# Mutating a minibinder against a bacterial PIN domain-containing protein

The target is a bacterial PIN domain-containing protein.

Target sequence: MFFSAASLWEISIKAARHPDTFKVDPRRMRRNLLNNGWLELPVTSEHGVATFDLPQIHKDPFDRILVAQAMVEGFALLTADAVLATYGSPVVEV

Starting binder: SKAKRKGRRKLYRALVRKVRKFKKRMRKKKGLSKEEKEKALNDIFKELEKTAKEEAKKNGLSPKAANVLILGNILKGLGNAVVQQQ

Predicted structure:
Amino acid sequence: MFFSAASLWEISIKAARHPDTFKVDPRRMRRNLLNNGWLELPVTSEHGVATFDLPQIHKDPFDRILVAQAMVEGFALLTADAVLATYGSPVVEV
Amino acid sequence: SKAKRKGRRKLYRALVRKVRKFKKRMRKKKGLSKEEKEKALNDIFKELEKTAKEEAKKNGLSPKAANVLILGNILKGLGNAVVQQQ
């Protein structure tokens, strides 16, 4: 199982902006993921430029970089977002 | 090959079921301590990793078939499911 560095960055932004309603500590979440055998996927320039080729179905940059990462690395991307799942493979709706 | 694609699909479905079941269980729980919340989060991350490896093996896939990237919305949702709001 992999998690993106971009996802922890997004969580950090949300926790900082909403400390009373979103009390997730991204440092503890990262530690828990790593301690349970998950692998961290760094964001590379290859991932960044791959977003250029994505259809403009979804505009959230955190979602777009994850789709690009999945395509570049040949990973399945699990999402709860039905709109994002319209990209099709490699996106899999949960 | 077709067999490998079918095996990956079974793996993904197993992960989806675990996430959905976890969210249902956490909706029913109220008043969890800080320690109980952290344990629940640790347990679901461990369960998903274990499930990915077991399903890959069961379906004759290489260990790399567990190369599944989780979207930040799923991570946020799992974190939220264990964190009390308000």
């Amino acid at each position: 199982m992999f998690f993106s560095a971009a996802s922890l960055w997004e969580i950090s932004i949300k926790a900082a902006r909403h400390p009373d309603t979103f009390k997730v500590d991204p440092r503890r979440m990262r530690r828990n993921l790593l301690n349970n055998g998950w692998l961290e996927l760094p964001v590379t320039s290859e991932h960044g430029v791959a977003t250029f080729d994505l259809p403009q179905i979804h505009k959230d940059p955190f979602d777009r970089i994850l789709v690009a990462q999945a395509m570049v690395e040949g990973f399945a991307l699990l999402t709860a977002d039905a709109v994002l799942a319209t990209y099709g493979s490699p996106v899999v709706e949960v | 090959s077709k067999a490998k694609r079918k095996g990956r699909r079974k793996l993904y479905r197993a992960l989806v079921r675990k996430v959905r079941k976890f969210k249902k269980r956490m909706r029913k729980k109220k008043g969890l301590s800080k320690e109980e919340k952290e344990k629940a989060l640790n347990d679901i991350f461990k369960e998903l990793e274990k499930t990915a490896k077991e399903e890959a093996k069961k379906n004759g896939l290489s260990p790399k078939a567990a190369n599944v990237l989780i979207l930040g919305n799923i991570l946020k949702g799992l974190g939220n499911a264990v964190v009390q709001q308000q």

All structures and binding effects here are computed predictions, not laboratory measurements.

## Glu49→Asn

Does Glu49→Asn enhance binding over the starting binder, our first reference?

Prediction: Yes, it enhances binding. In the binder's second helix, Glu49 hydrogen-bonds to the backbone of target Met1. Asn keeps that bond, adds one to target Asn36 and nestles against Met1 and Trp38, although binder Ile70 loses its hold on target Met1 and Phe2. A short, neutral amide that both donates and accepts hydrogen bonds probably fits better here. This candidate becomes the reference.

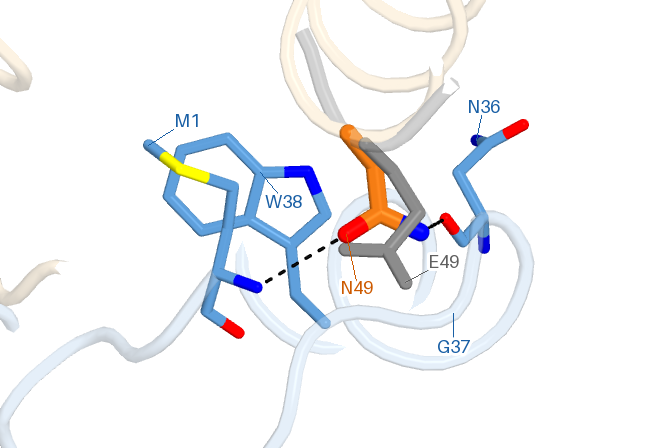
Glu49→Asn beside target Met1, Asn36 and Trp38, with the old side chain gray, the new one orange and the target blue. Only one of the repeated predictions is pictured each time, with dashes for its possible hydrogen bonds; only those that persist from model to model count as bonds in the text.

## Lys46→Ser and Lys76→Leu

Is this candidate worse at binding than the reference?

Prediction: No, they're comparable. Ser46 touches target Asn36, as Lys did. In the third helix, Leu76 gives up a salt bridge to target Glu10 but keeps Ile11 and Phe22 and reaches Lys14. Nonpolar contact may offset the lost charge pair. The reference stays.

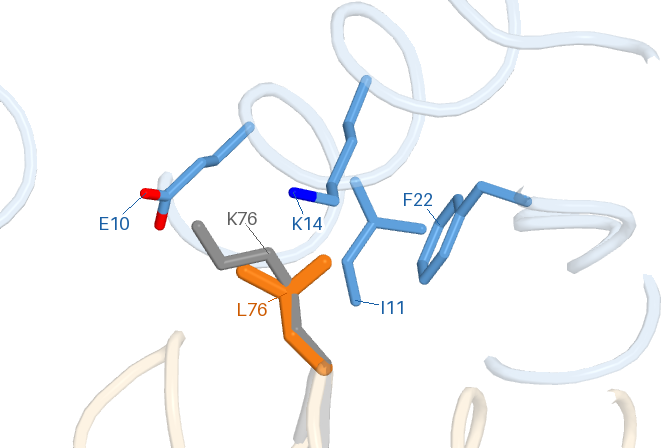
Lys76→Leu among target Glu10, Ile11, Lys14 and Phe22.

## Glu38→Ser and Leu71→Phe

How would these mutations change engagement with the target?

Prediction: They leave it essentially unchanged. Ser38, in the second helix, forfeits a salt bridge to target Arg28. In the binder's loop, the larger Phe71 adds target Val67, Thr79 and Val91, plus a backbone hydrogen bond with Leu78. Gain and loss may cancel, and neither mutation is kept.

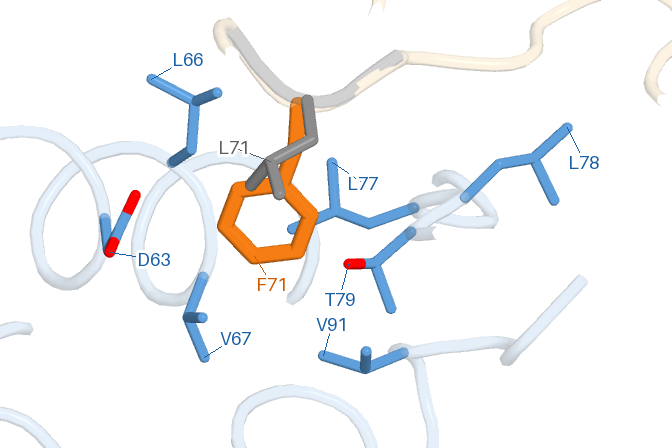
Leu71→Phe near target Leu66, Val67, Leu78 and Val91.

## Leu15→Phe and Asn67→Gln

Does this pair enhance binding?

Prediction: No, it reduces binding. In the first helix, Phe15 trades target Leu78 for Trp38, while the loop's Gln67 still meets target Phe2 and Phe75. Binder Asn49 loses target Met1, and binder Phe45 loses its packing against Trp38. The ring may crowd these neighbours, but either mutation could be responsible. Both are dropped.

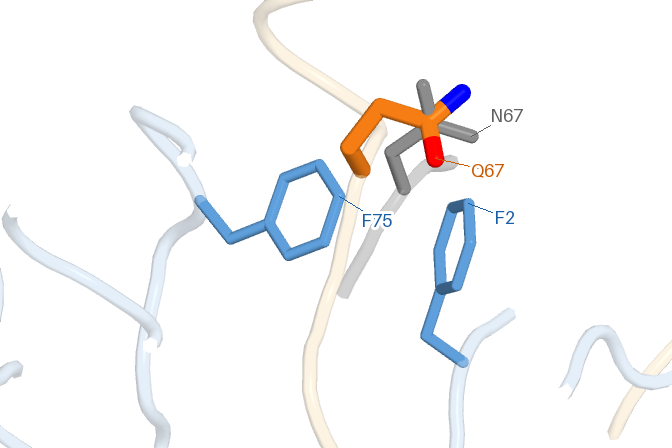
Asn67→Gln beside target Phe2 and Phe75.

## Arg20→Tyr

Is Arg20→Tyr worse at binding than the reference?

Prediction: No, they're comparable. Arg20, in the first helix, only grazes target Val94, and Tyr finds no lasting partner. This position seems peripheral, and Arg stays.

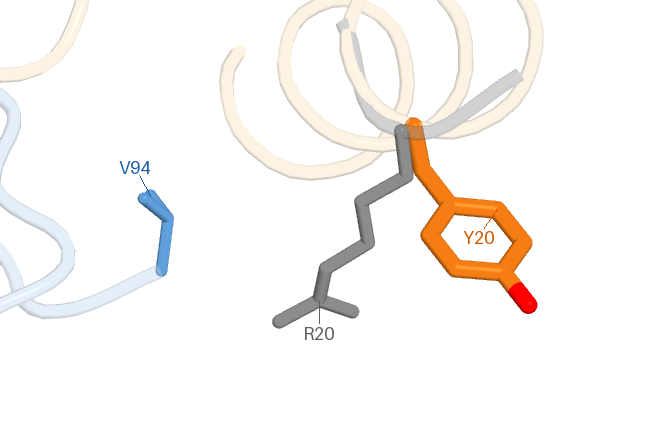
Arg20→Tyr with target Val94.

## Asn67→Met

How would Asn67→Met change engagement?

Prediction: It weakens engagement. Met touches the same target rings, Phe2 and Phe75. Binder Ala66 loses its backbone hydrogen bond with target Met1, while binder Ile70 regains Met1 and Phe2. Aromatic neighbours might seem to invite a greasy side chain, but compact Asn may better support the loop's shape, and it is retained.

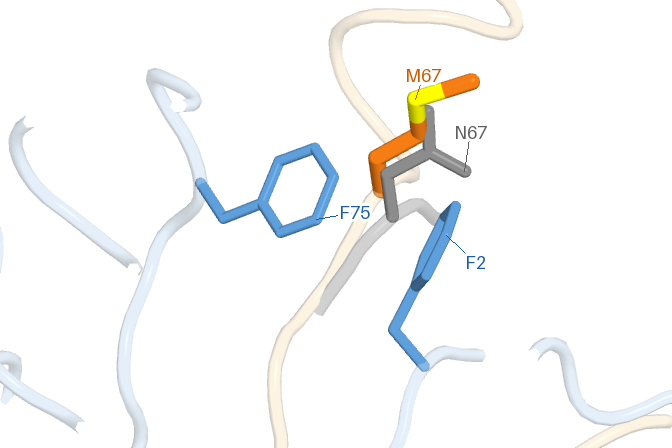
Asn67→Met beside target Phe2 and Phe75.

## Ile70→Val

Does Ile70→Val enhance binding?

Prediction: No, binding is about the same. One carbon smaller, Val still rests against target Trp38, and the loop recovers a backbone hydrogen bond with target Phe2. That brings no clear advantage, so Ile remains.

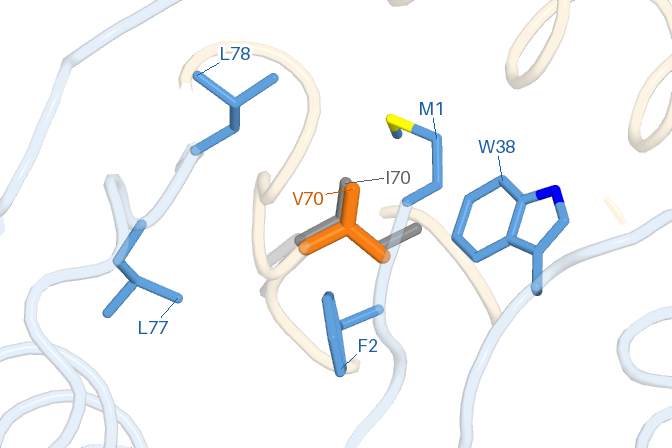
Ile70→Val near target Phe2 and Trp38.

## Phe45→Ile and Leu69→Val

Is this candidate worse at binding than the reference?

Prediction: Yes, worse. In the second helix, Ile45 no longer reaches target Met29. Leu69 lies among target Phe2, Phe3, Ser4, Leu41, Phe75 and Leu77, with backbone bonds to Ala76 and Leu78. Val instead touches Met1 and Leu78 and bonds to Phe2, suggesting that the loop slips along the target's strands. Either smaller side chain could underfill its site, and both are discarded.

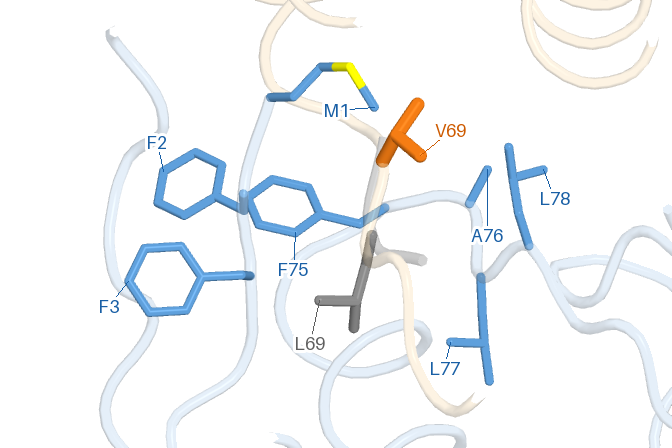
Leu69→Val with target Met1, Phe2, Phe75, Leu77 and Leu78.

## Val16→Trp and Ala52→Ser

How would these mutations change engagement?

Prediction: They strengthen it. In the first helix, Trp16 keeps target Val94 and extends to Ala80. In the second, Ser52 touches target Met1, as Ala did. Binder Asn67 gains a backbone bond with target Ala76, while binder Ala66 loses its bond with Met1. The broad indole plausibly covers more nonpolar surface, though Ser may contribute. Both enter the reference.

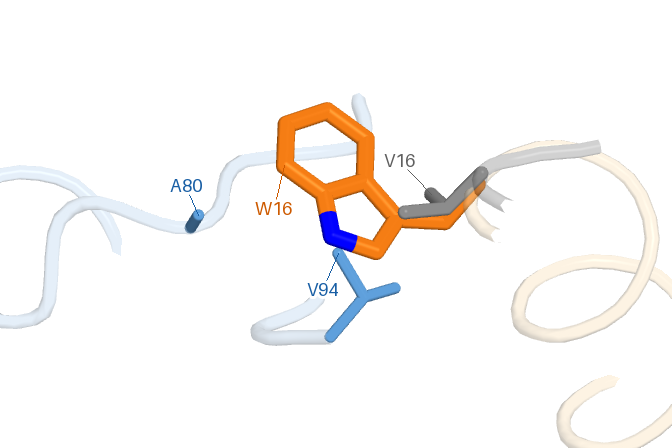
Val16→Trp beside target Ala80 and Val94.

## Val19→Ile and Ile74→Val

Does this pair enhance binding?

Prediction: Yes, it enhances binding. Position 19, in the first helix, has no persistent target contact before or after, and shortening position 74, in the third, removes a glancing touch with target Leu78. Binder Lys76 also comes near the like-charged target Lys14. These contacts don't explain the gain; packing within the binder might. Both mutations are carried forward.

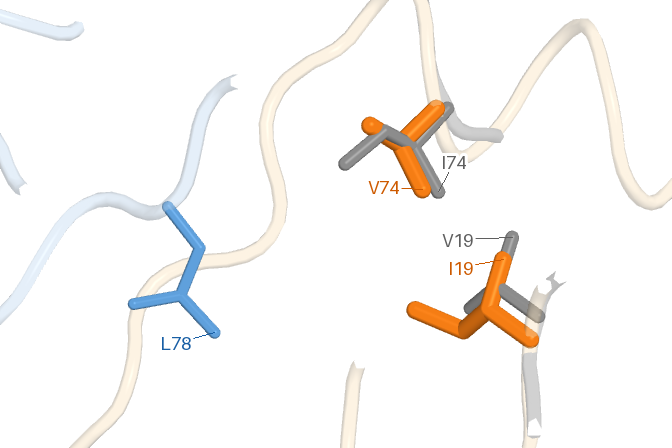
Val19→Ile and Ile74→Val with target Leu78.

## Gly79→Asn

Is Gly79→Asn worse at binding than the reference?

Prediction: No, they're comparable. Gly79, in the third helix, only brushes target Val24 and Met29. Asn leans on both and hydrogen-bonds to the backbone of target Lys23, but binder Phe45 and Leu75 lose Met29. Contact seems merely redistributed, so Gly stays.

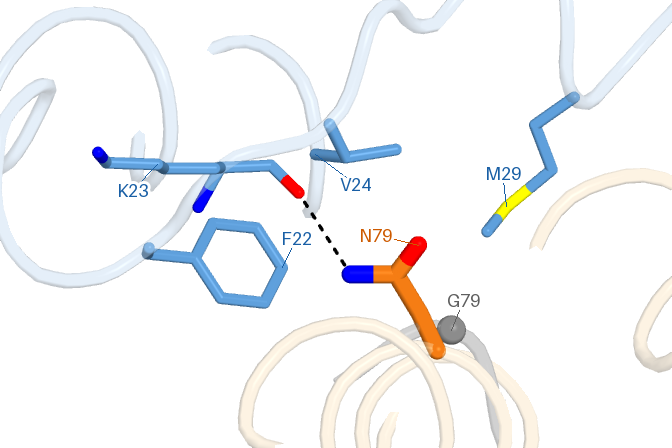
Gly79→Asn near target Lys23, Val24 and Met29.

## Asn67→Met and Lys76→Leu

How would this combination change engagement?

Prediction: It weakens engagement. Met67 preserves Asn's contacts with target Phe2, Phe75 and Ala76. Leu76 sheds both the salt bridge to target Glu10 and the charge clash with Lys14, and binder Val83 loses target Lys23. Met is the likelier cause, given its earlier result alone, though its contacts don't show why. Neither is kept.

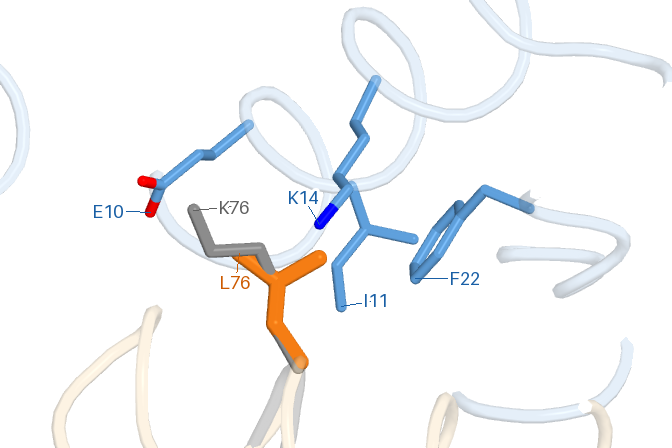
Lys76→Leu among target Glu10, Ile11, Lys14 and Phe22.

## Lys46→Arg and Lys76→Leu

Does this pair enhance binding?

Prediction: No, binding is essentially unaltered. Arg46 still meets target Asn36. Leu76 leaves target Glu10 and sits against Ile11, Lys14, Phe22 and Val24. The salt bridge again looks dispensable, perhaps because Leu replaces the nonpolar stem of Lys. The reference stands.

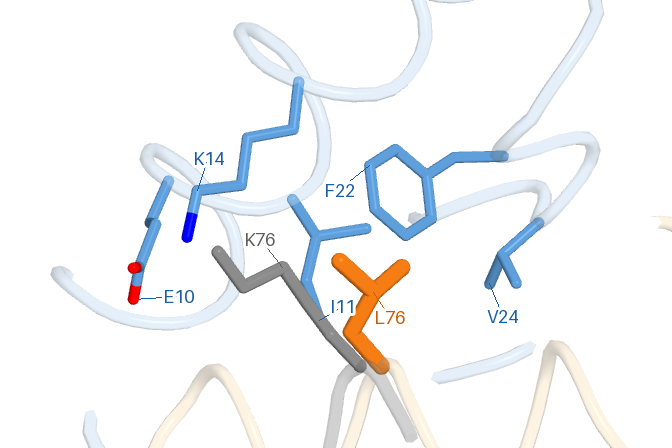
Lys76→Leu beside target Ile11, Lys14, Phe22 and Val24.

## Ile70→Val

Is Ile70→Val worse at binding than the present reference?

Prediction: Yes, worse. Here Ile70 already has the backbone bond with target Phe2 and also reaches Phe3. Val trades Phe3 for Leu78, and the binder's third helix loses packing against target Glu10, Ile11 and Phe22. Earlier, Val recovered a bond; now it may mainly cost contact. A mutation's effect can depend on its background, and Ile stays.

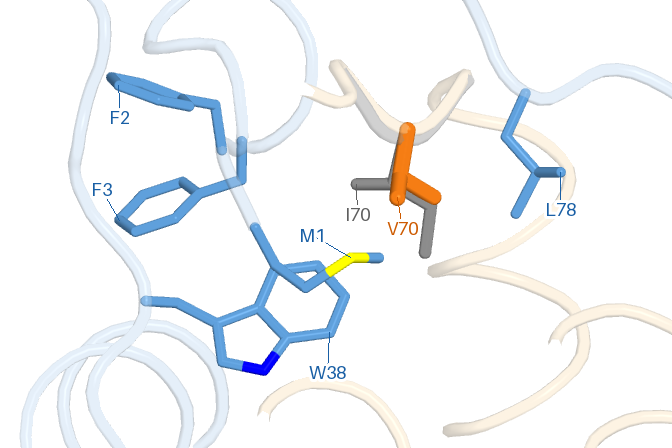
Ile70→Val near target Phe2, Phe3, Trp38 and Leu78.

## Trp16→Lys and Gly79→Asn

How would these mutations change engagement?

Prediction: They weaken it greatly. Lys16 keeps target Val94 but loses Ala80, and binder Tyr12 loses target Leu78. Asn79 makes the same contacts as when it was neutral alone. That points to position 16, where a flexible, charged chain probably covers the nonpolar patch poorly. Both are rejected.

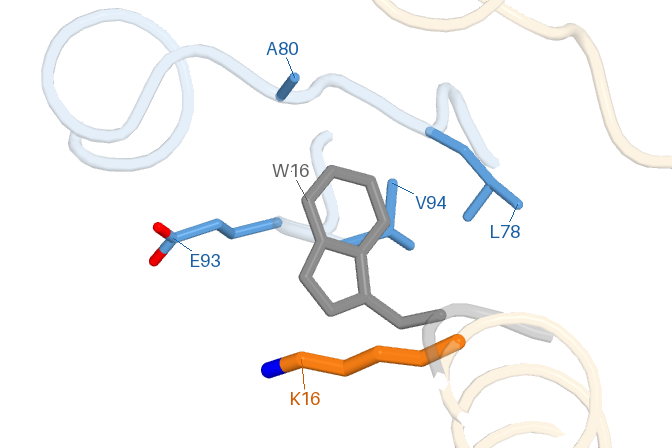
Trp16→Lys near target Leu78, Ala80 and Val94.

## Trp16→Lys and Asn67→Met

Does this pair enhance binding?

Prediction: No, it sharply reduces binding. Lys16 again loses target Ala80, while Met67 keeps target Phe2, Phe75 and Ala76. Met's earlier penalties were smaller, so losing Trp probably deepens the drop. The reference is unchanged.

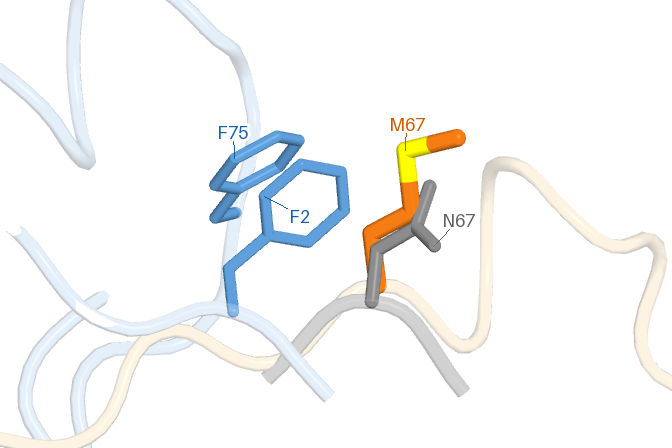
Asn67→Met beside target Phe2 and Phe75.

## What this target wants from a binder

The best design carries Val16→Trp, Val19→Ile, Glu49→Asn, Ala52→Ser and Ile74→Val, and is predicted to bind far better than the start, with a confidently modelled interface.

Final binder: SKAKRKGRRKLYRALWRKIRKFKKRMRKKKGLSKEEKEKALNDIFKELNKTSKEEAKKNGLSPKAANVLILGNVLKGLGNAVVQQQ

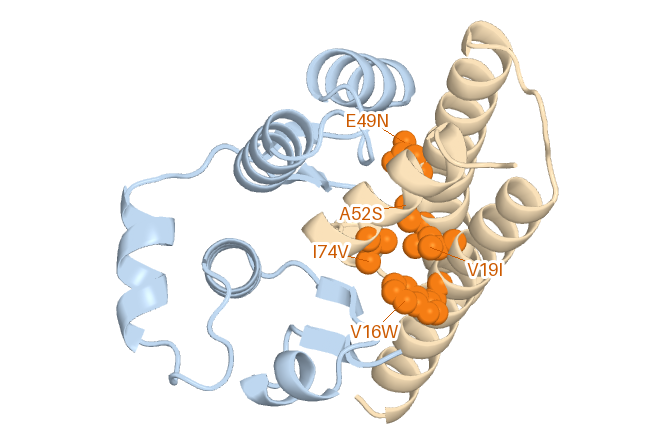
The final complex, target pale blue and binder pale orange, with mutated side chains as orange spheres.

The predictions favor a binder loop that pairs its backbone with target Phe2 and Ala76, with compact Asn at 67, Leu filling the hydrophobic site at 69 and Ile at 70. Around target Met1 and Trp38, they favor the binder's neutral, hydrogen-bonding Asn49 and support keeping Leu15 and Phe45. Over target Ala80 and Val94, they favor a broad aromatic at binder position 16. Ile19 and Val74 help as a pair, for unclear reasons.

Binder positions 20, 38, 46, 71, 76 and 79 appear more tolerant, though most were changed only in pairs. The predictions argue against Lys at 16, longer side chains at 67, Val at 70 in the final background, and shrinking 45 and 69 together.